How can a binder grip a surface where greasy side chains lie next to charged ones? That was the problem posed by this site on an HPt domain-containing protein. Its mostly helical face offered phenylalanines and leucines, which favor burial, alongside lysines, aspartates and asparagines, which need water or a polar partner. Every structure and every verdict on binding here came from computational prediction, and none was measured.

The target had this sequence: MGTLMKESLDIAAEKFKSFGFNEEQINQLLATGKRDLEQEIEKLKTLLAEDSFNHEKINQSLHAIKGLLYNLGNNEAGDIMAELKNNQDSSEQINKIKKTLNL

The starting binder was a nanobody of 126 residues: EVQLVESGGGLVQPGGSLRLSCAASGFTDDDDISYWVRQAPGKGLEWVATIFVIWGLIYYVDSVKGRFTISRDNAKKSLYLQMNSLRAEDTAVYYCARDGSYYDSSGNFHYPGVYRGQGTLVTVSS

A model of the two together, with the target as the first chain:
């Protein structure tokens, strides 16, 4: 499942092409989206490695990841992030985050 | 319910200016991508301009670059298109569009895709 980034960038390329963007514009958008999504996933990975979970910061990170996935057009993954952000069961939330992000 | 309402169109002489506005309601703060498209009489939709607010990126179709400016006021949930140095080929119905999501009155989350308003007519003629 190290494919979330690849899936999202593939989807985004087609989404941006449907807007009529040229190759240079698409490449800029993909590079920006990749950089930001990588950074937010690494932040979340750090939060999930702590001895005790800061659920407020985890939810803030999930919110940021959700927005990036929607911009890239990966609506299915974004919807999963939105659901996890609102889930009251923190143990279930953490397990599903790890599975979705292959952590 | 989600809604987009365009305004500010009208009749203007070549070289003139118009400012289009788009009022949005029912969308969440999560929405980032806003854009303008236009449809000339008897033609298909043509993309005009896009703003990616989170990324701070703005793109224009080449035919309007340097003449049109897209902007967005997130506090007012409004999108704008300032059109200067208008030409006859800019004659079209202009639509604002937004990639959107919302919570309905029952608290259910929806990501229903692209929304487009009813449009506002811009006519550039002598």
């Amino acid at each position: 499942m190290g494919t979330l980034m690849k899936e999202s960038l593939d989807i985004a390329a087609e989404k941006f092409k449907s807007f009529g963007f040229n190759e240079e514009q698409i490449n800029q958008l993909l590079a920006t989206g990749k950089r930001d999504l990588e950074q937010e996933i690494e932040k979340l990975k750090t939060l999930l490695a702590e001895d005790s979970f800061n659920h407020e910061k985890i939810n803030q990170s999930l919110h940021a990841i959700k927005g990036l996935l929607y911009n890239l057009g990966n609506n299915e993954a974004g919807d999963i992030m939105a659901e996890l952000k609102n889930n009251q069961d923190s143990s279930e939330q953490i397990n599903k985050i790890k599975k979705t992000l292959n952590l | 319910e989600v809604q987009l309402v365009e305004s500010g169109g009208g009749l203007v002489q070549p070289g003139g200016s118009l400012r289009l506005s788009c009022a949005a309601s029912g969308f969440t703060d999560d929405d980032d991508i806003s854009y303008w498209v236009r449809q000339a009489p008897g033609k298909g939709l043509e993309w005009v301009a896009t703003i990616f607010v989170i990324w701070g990126l703005i793109y224009y179709v080449d035919s309007v670059k340097g003449r049109f400016t897209i902007s967005r006021d997130n506090a007012k949930k409004s999108l704008y298109l300032q059109m200067n140095s208008l030409r006859a080929e800019d004659t079209a119905v202009y639509y604002c569009a937004r990639d959107g999501s919302y919570y309905d009155s029952s608290g259910n989350f929806h990501y229903p895709g692209v929304y487009r308003g009813q449009g506002t007519l811009v006519t550039v003629s002598s």

Residues are numbered sequentially along each chain, without an antibody numbering scheme. In the starting model, the binder's CDR2 loop supplied most of the packing. Phe52 lay against target Phe16, Phe21 and Leu29, while Trp55 nestled among target leucines and hydrogen-bonded to target Asp36. Binder Asp30 and Asp99 formed salt bridges with target Lys66 and Lys15, respectively. Each round made swaps in the best binder so far, the parent, and was judged against it.

Round one changed Phe52 to Ile, removing the ring that met target Phe16, Phe21 and Leu29. The swap was predicted to impair binding. No reliable pose emerged, but a smaller, branched side chain probably could not cover that hydrophobic patch as the ring had.

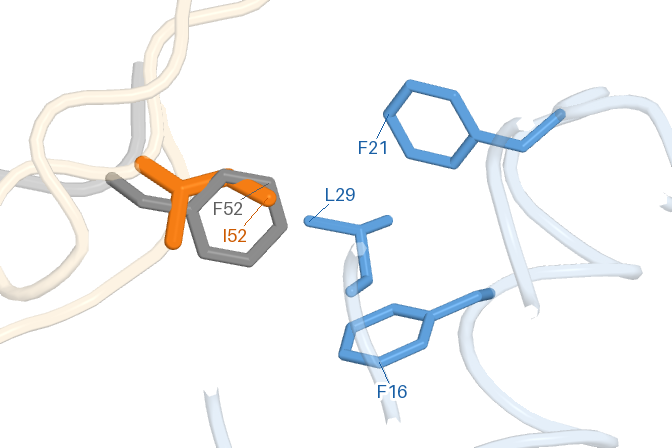
Phe52 to Ile is shown beside target Phe16, Phe21 and Leu29, with the old side chain gray, the new one orange and target residues blue. The close-ups each come from a single predicted structure, whose polar contacts are dashed; the text goes by what most predictions agree on, which may be fewer bonds.

Round two combined Ile33 to Pro, Val53 to Gln and Tyr111 to Gly. Ile33 had rested on target Asn71, Val53 had no consistent partner, and Tyr111 grazed target Lys15. The combination was computed to be unfavorable. The binder could not be placed with confidence, and no single swap could be blamed.

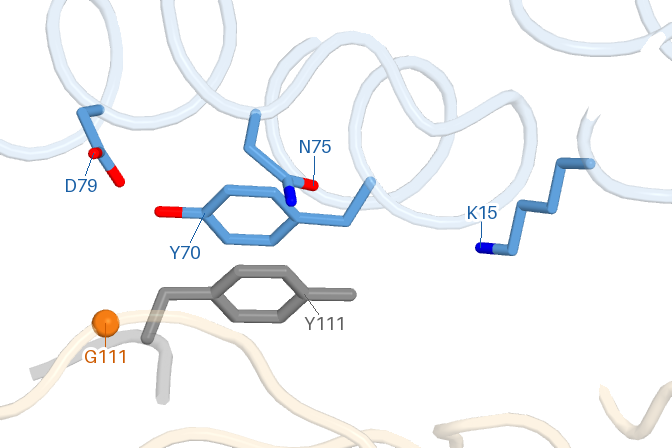
Tyr111 to Gly is laid onto the parent's pose near target Lys15, Tyr70 and Asp79.

Round three tried Val53 to Gln, Asp99 to Glu and Tyr111 to Ile. Of the old residues, only Asp99 made a firm contact, its salt bridge to target Lys15. The modelled interface improved, and this variant became the parent.

Glu99 kept the bridge, Ile111 leaned on target Asp79, and Gln53 still lacked a steady partner. The pose also shifted. Binder Asp31 gained a backbone hydrogen bond to target Asn71, and binder Leu57 and Phe109 reached target Thr32 and Ala82, while Trp55 left target Phe16. Perhaps the longer glutamate let the binder move without surrendering its charge pair, although the credit belonged to the three swaps together.

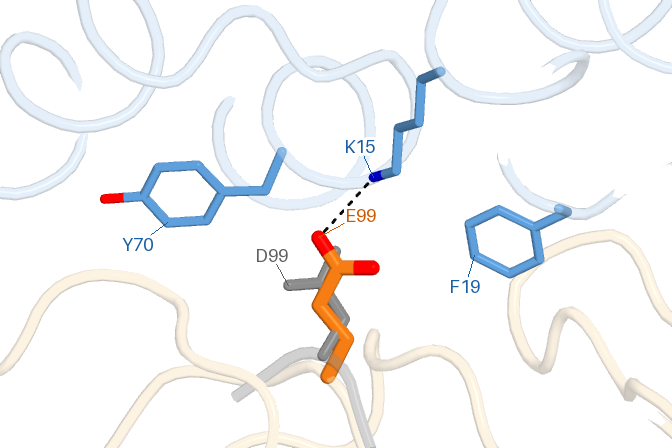
Asp99 to Glu appears with target Lys15, Phe19 and Tyr70.

Round four brought Asp29 to Asn, Ile54 to Leu and Pro112 to Ala. In the new parent, Asp29 touched target His63 and paired with Lys66, Ile54 met target Gly67, Leu68 and Asn71, and Pro112 sat against target Tyr70. The set was predicted to be very damaging and gave no dependable pose. Losing a charge or loosening CDR3 could each have contributed.

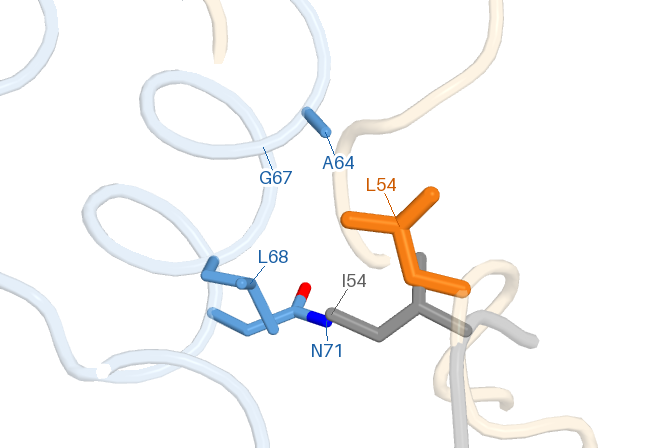
Ile54 to Leu is drawn among target Ala64, Gly67, Leu68 and Asn71.

Round five put Ile54 to Leu together with Leu57 to Glu and Ile111 to Leu. Ile54 had the same neighbors as before, Leu57 touched target Thr32, and Ile111 touched target Asp79. These swaps were predicted to be advantageous, and all three were carried forward.

Leu54 retained target Leu68 and Asn71 but left Gly67, Glu57 lay along target Leu29, and Leu111 stayed on target Asp79. Binder Trp47, in the framework, picked up target Phe19, while binder Tyr59 lost a hydrogen bond to target Gln28. Leucine branches farther from the backbone than isoleucine, which may have eased the fit, but this round could not separate the effects.

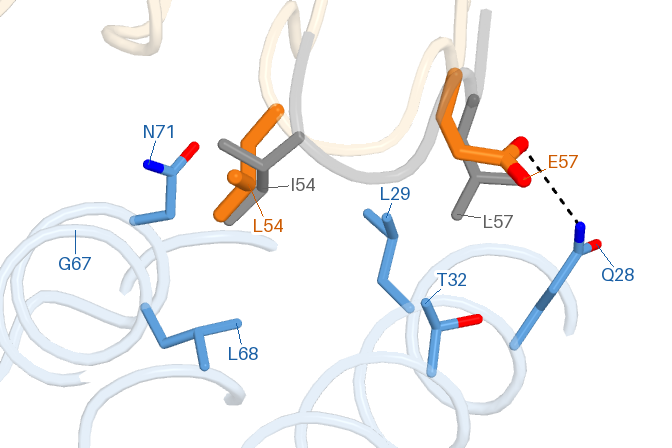
Ile54 to Leu and Leu57 to Glu face target Leu29, Thr32, Leu68 and Asn71.

Round six made one swap, Leu54 to Ile, at the contact with target Leu68 and Asn71. The modelled interface deteriorated sharply. Yet Ile54 kept both neighbors and added target Gly67, and binder Phe52 gained target Phe19, so the contacts alone did not explain the loss. Branching next to the backbone may have sat awkwardly against the helix. Touching more residues did not guarantee a better fit.

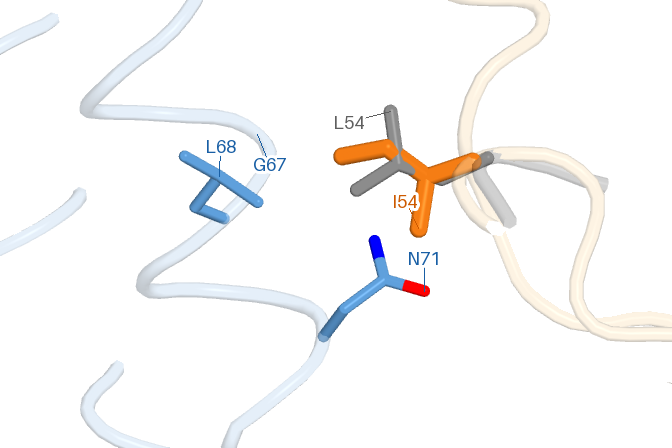
Leu54 to Ile is seen against target Gly67, Leu68 and Asn71.

Round seven introduced Ile33 to Leu, Glu99 to Asp and Phe109 to Tyr. Ile33 had contacted target Asn71, Glu99 paired with target Lys15, and Phe109 brushed target Tyr70 and Asp79. The trio was predicted to impair binding severely, leaving the pose uncertain. A shorter acid might have reached the lysine poorly in the shifted arrangement, though it was not tested alone.

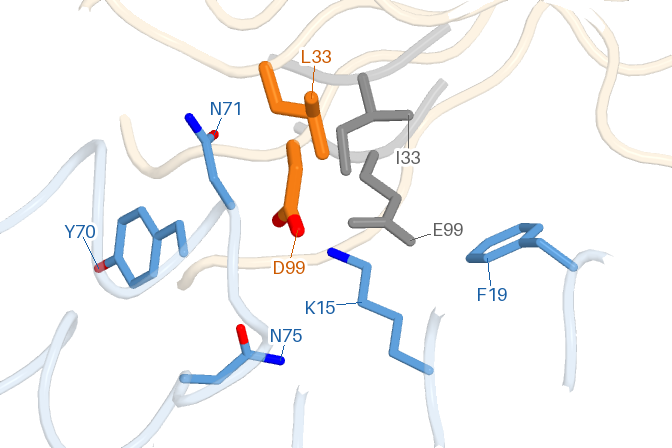
Glu99 to Asp and Ile33 to Leu appear near target Lys15, Phe19 and Asn71.

In round eight the swaps were Ile33 to Met, Leu54 to Met and Pro112 to Asn. The first two positions flanked target Asn71, and the proline rested on target Tyr70. The result was computed to be highly unfavorable. No convincing complex formed in the model, possibly because all three replacements were more flexible and costlier to hold in place.

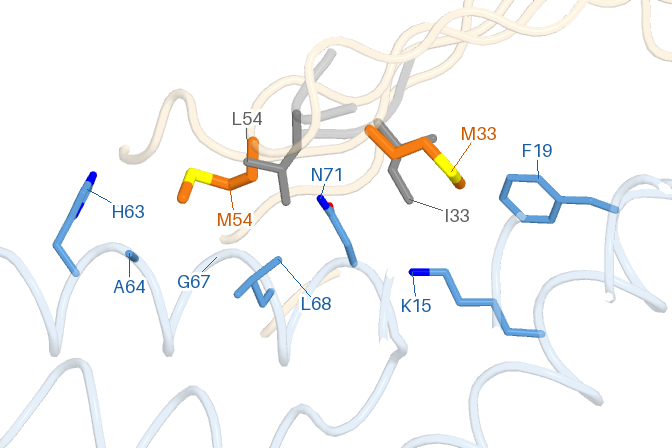
Leu54 to Met and Ile33 to Met are shown with target Phe19, Gly67, Leu68 and Asn71.

Round nine changed Asp29 to Ser, Ile33 to Ser and Pro112 to Val, whose target partners had been Lys66, Asn71 and Tyr70, respectively. This was predicted to be very harmful, and the binder's placement was unresolved. Serine offers neither a charge nor much packing surface, so several supports may have weakened at once.

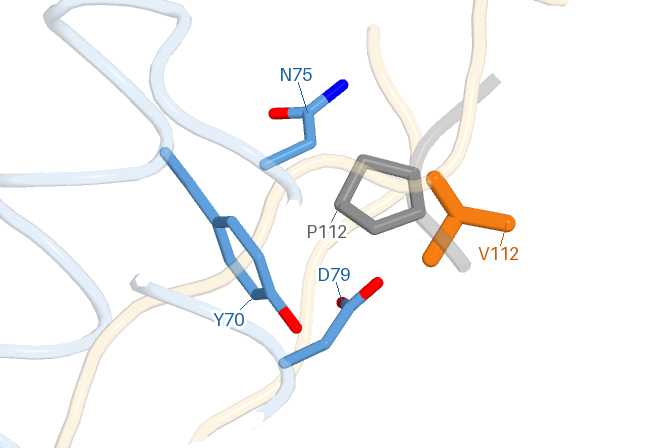
Pro112 to Val is overlaid on the parent's pose beside target Tyr70, Asn75 and Asp79.

Round ten joined Ile33 to Pro, Leu54 to Ile and Leu111 to Gly. Between them, the old residues had covered target Leu68, Asn71 and Asp79. The combination was predicted to be tolerated, with essentially no change, and the parent was kept.

Pro33 held on to target Asn71, Ile54 again added target Gly67, and Gly111 only skimmed target Tyr70 and Asp79. Binder Phe52 replaced Trp47 on target Phe19, and binder Trp55 regained target Phe16. Since Leu54 to Ile alone had been so costly, one or both of its companions apparently compensated.

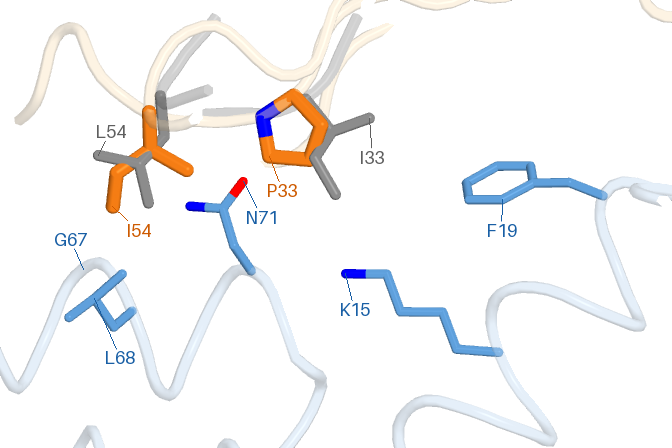
Leu54 to Ile and Ile33 to Pro are drawn with target Phe19, Gly67, Leu68 and Asn71.

Round eleven tested Leu54 to Asn by itself, where the leucine met target Leu68 and Asn71. It was predicted to be strongly damaging, and no trustworthy pose remained. Asparagine resembles leucine in outline but is polar. Taken with the isoleucine result, this suggested that the position needed both a nonpolar surface and a particular shape.

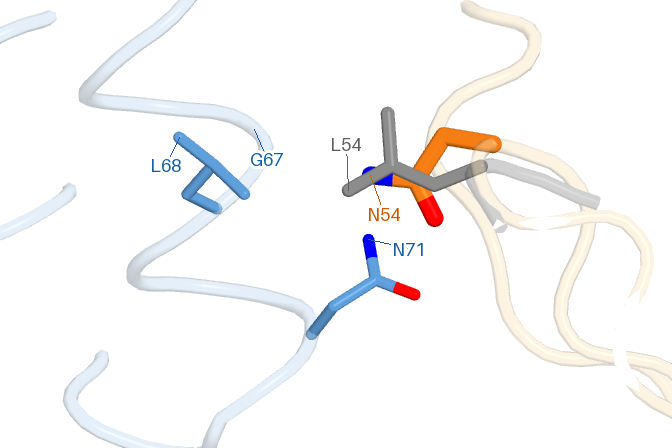
Leu54 to Asn is placed on the parent's pose by target Gly67, Leu68 and Asn71.

Round twelve made Leu54 to Ile, Glu57 to Leu and Pro112 to Gly. Leu54 had touched target Leu68 and Asn71, Glu57 target Leu29, and Pro112 target Tyr70. The modelled interface deteriorated greatly, with no settled pose. Isoleucine was already suspect, and glycine may have added slack where proline had stiffened the loop.

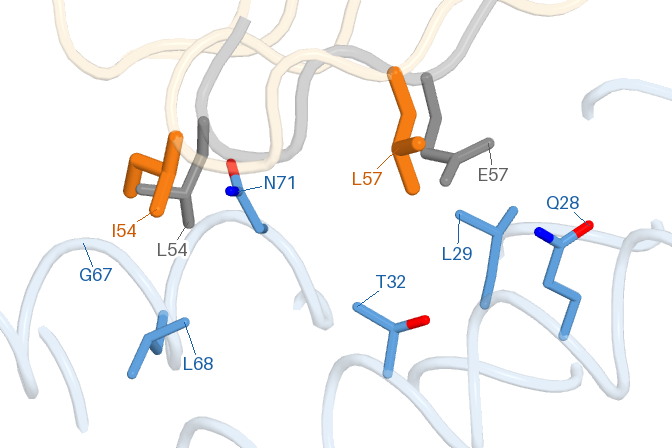
Leu54 to Ile and Glu57 to Leu appear beside target Leu29, Thr32, Leu68 and Asn71.

Round thirteen involved Thr50 to Leu, Phe52 to Trp and Pro112 to Ala. Thr50 and Phe52 had shared target Phe21, while the proline met target Tyr70. The variant was computed to be far less favorable and could not be positioned reliably. Two enlarged neighbors may have crowded the aromatic patch, although the missing proline clouded that reading.

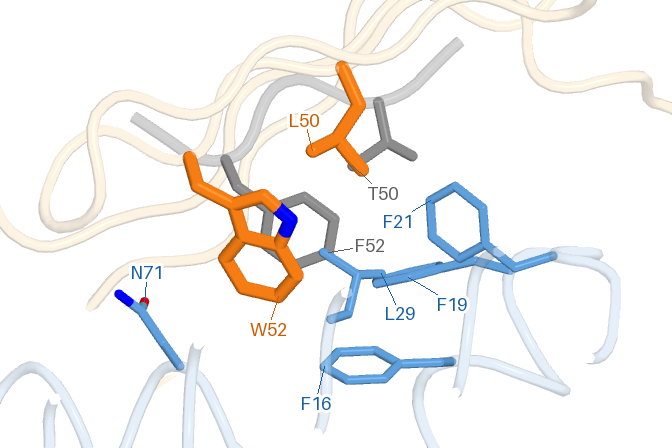
Phe52 to Trp and Thr50 to Leu face target Phe16, Phe19, Phe21 and Leu29.

Round fourteen comprised Phe52 to Asn, Phe109 to Leu and Pro112 to Ala. Phe52 had covered target Phe16, Phe21 and Leu29, and the other two bordered target Tyr70, Phe109 only lightly. Together they were predicted to be severely harmful. The pose was indeterminate, and a small amide seemed a poor substitute for a ring in such greasy surroundings.

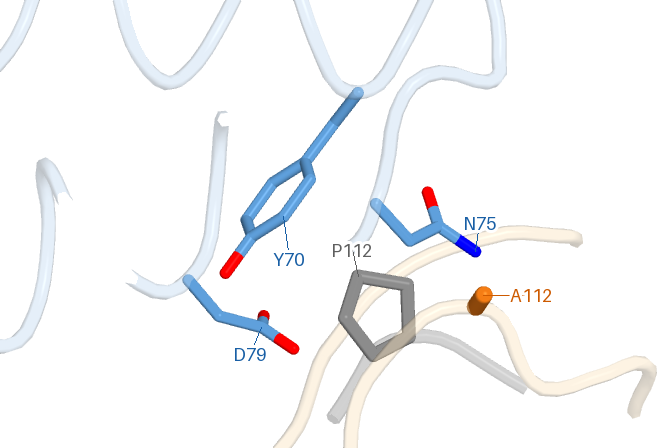
Pro112 to Ala is superimposed on the parent's pose near target Tyr70, Asn75 and Asp79.

Round fifteen applied Asp29 to Val, Leu54 to Asp and Pro112 to Thr, at the bridge to target Lys66 and the packing against target Leu68, Asn71 and Tyr70. These swaps were predicted to impair binding greatly, and no clear pose resulted. Removing an acid beside a lysine while adding one beside a leucine was plausibly costly in both places.

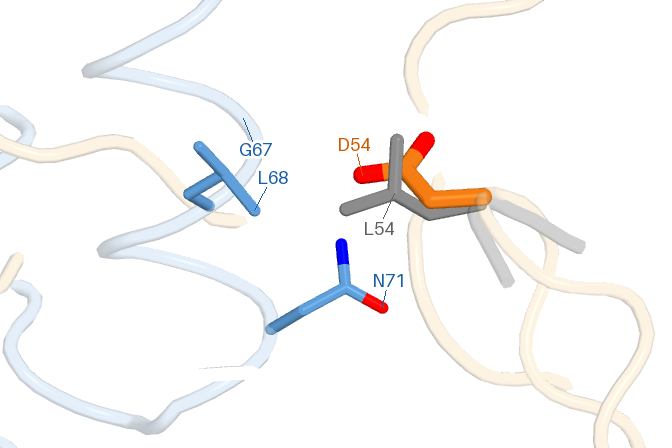
Leu54 to Asp is laid onto the parent's pose with target Gly67, Leu68 and Asn71.

Round sixteen changed only Leu111 to Gly, where the leucine had pressed on target Asp79. The swap was predicted to improve binding greatly, and the variant became the parent. Gly111 made only glancing contact with target Tyr70 and Asp79, but binder Phe109 now settled against that tyrosine. Removing a greasy group from beside a carboxylate, or freeing the backbone, may have let CDR3 seat better. This also suggested what had offset the isoleucine in round ten. In round two, with a different parent and companions, the glycine had not been enough.

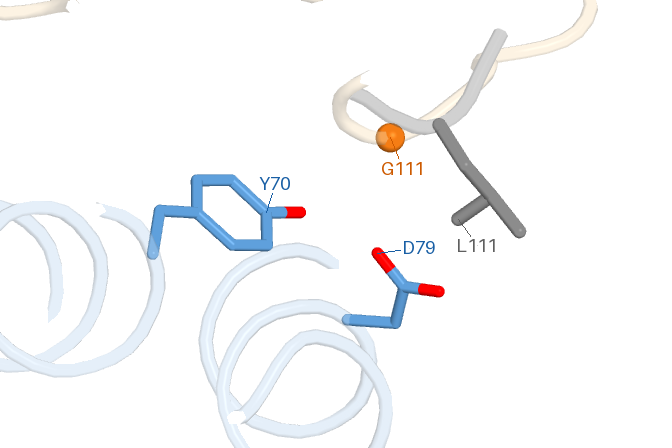
Leu111 to Gly is shown next to target Tyr70 and Asp79.

Round seventeen combined Ile33 to Glu, Leu54 to His and Trp55 to Asn. All three had touched target Asn71, and Trp55 also spanned target Leu29, Thr32, Gly33, Leu68 and Leu72 while hydrogen-bonding to Asp36. The set was computed to be deeply unfavorable. It yielded no credible pose, probably because polar groups had replaced much of the hydrophobic center.

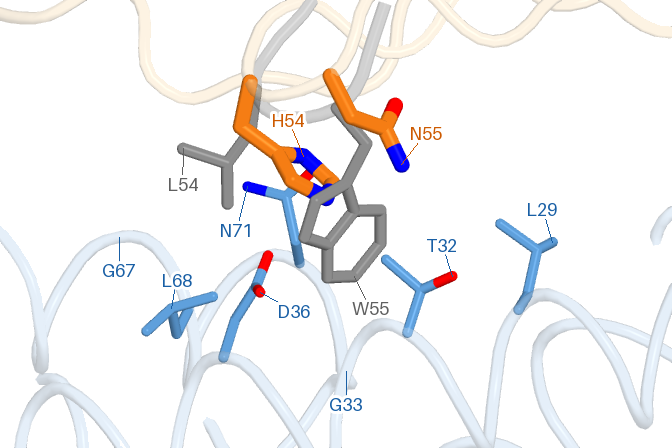
Trp55 to Asn and Leu54 to His are overlaid on the parent's pose among target Leu29, Asp36, Leu68 and Asn71.

Round eighteen tried Asp31 to Leu, Tyr59 to Phe and Glu99 to Tyr. Asp31 had made the backbone hydrogen bond to target Asn71, Tyr59 lay on target Phe21, Gln25 and Leu29, and Glu99 paired with target Lys15. The modelled interface deteriorated badly, and the pose became doubtful. The loss of the negative charge facing the lysine was one plausible cause.

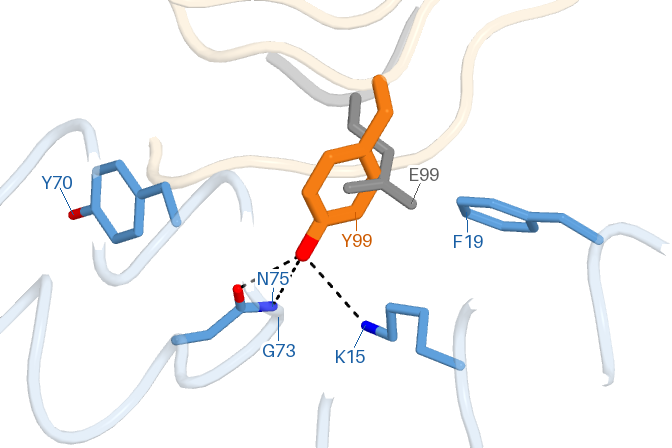
Glu99 to Tyr appears with target Lys15, Phe19 and Tyr70.

The best design overall came from round sixteen and was predicted to bind far better than the start. It carried Val53 to Gln, Ile54 to Leu, Leu57 to Glu, Asp99 to Glu and Tyr111 to Gly.

Its sequence was: EVQLVESGGGLVQPGGSLRLSCAASGFTDDDDISYWVRQAPGKGLEWVATIFQLWGEIYYVDSVKGRFTISRDNAKKSLYLQMNSLRAEDTAVYYCAREGSYYDSSGNFHGPGVYRGQGTLVTVSS

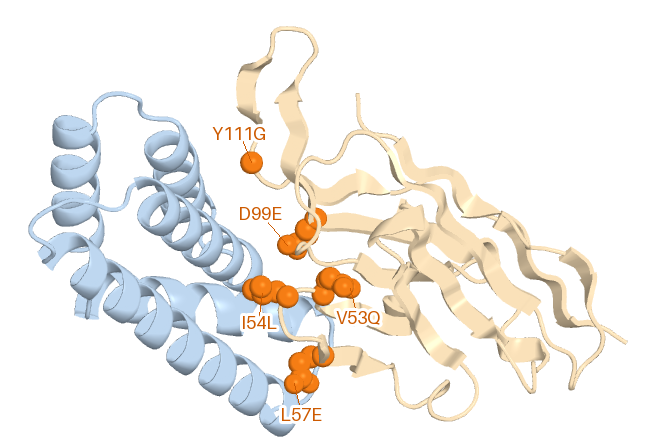
The whole final complex shows the target in pale blue and the binder in pale orange, with side chains that differ from the start as orange spheres.

So what did this target want from a binder? The predictions favored a hydrophobic center in CDR2, with Phe52 on the target's aromatic patch, Trp55 reaching across the target's leucines to Asp36, and Leu54 against target Leu68 and Asn71. Single swaps supported the ring at 52 and the leucine at 54, whereas the case for Trp55 rested mainly on its contacts. Binder Tyr35, Trp47, Thr50 and Tyr59 completed the cover over target Phe19 and Phe21.

Around that center, the favored design placed acids at binder positions 29 and 99, opposite target Lys66 and Lys15. In CDR3 the predictions favored glycine at 111, with Phe109 and Pro112 on target Tyr70. Every variant lacking that proline fared far worse, although it was never changed alone. They argued against polar residues in the center, isoleucine at 54, removal of either bridging acid, and a bulky leucine pressed against target Asp79.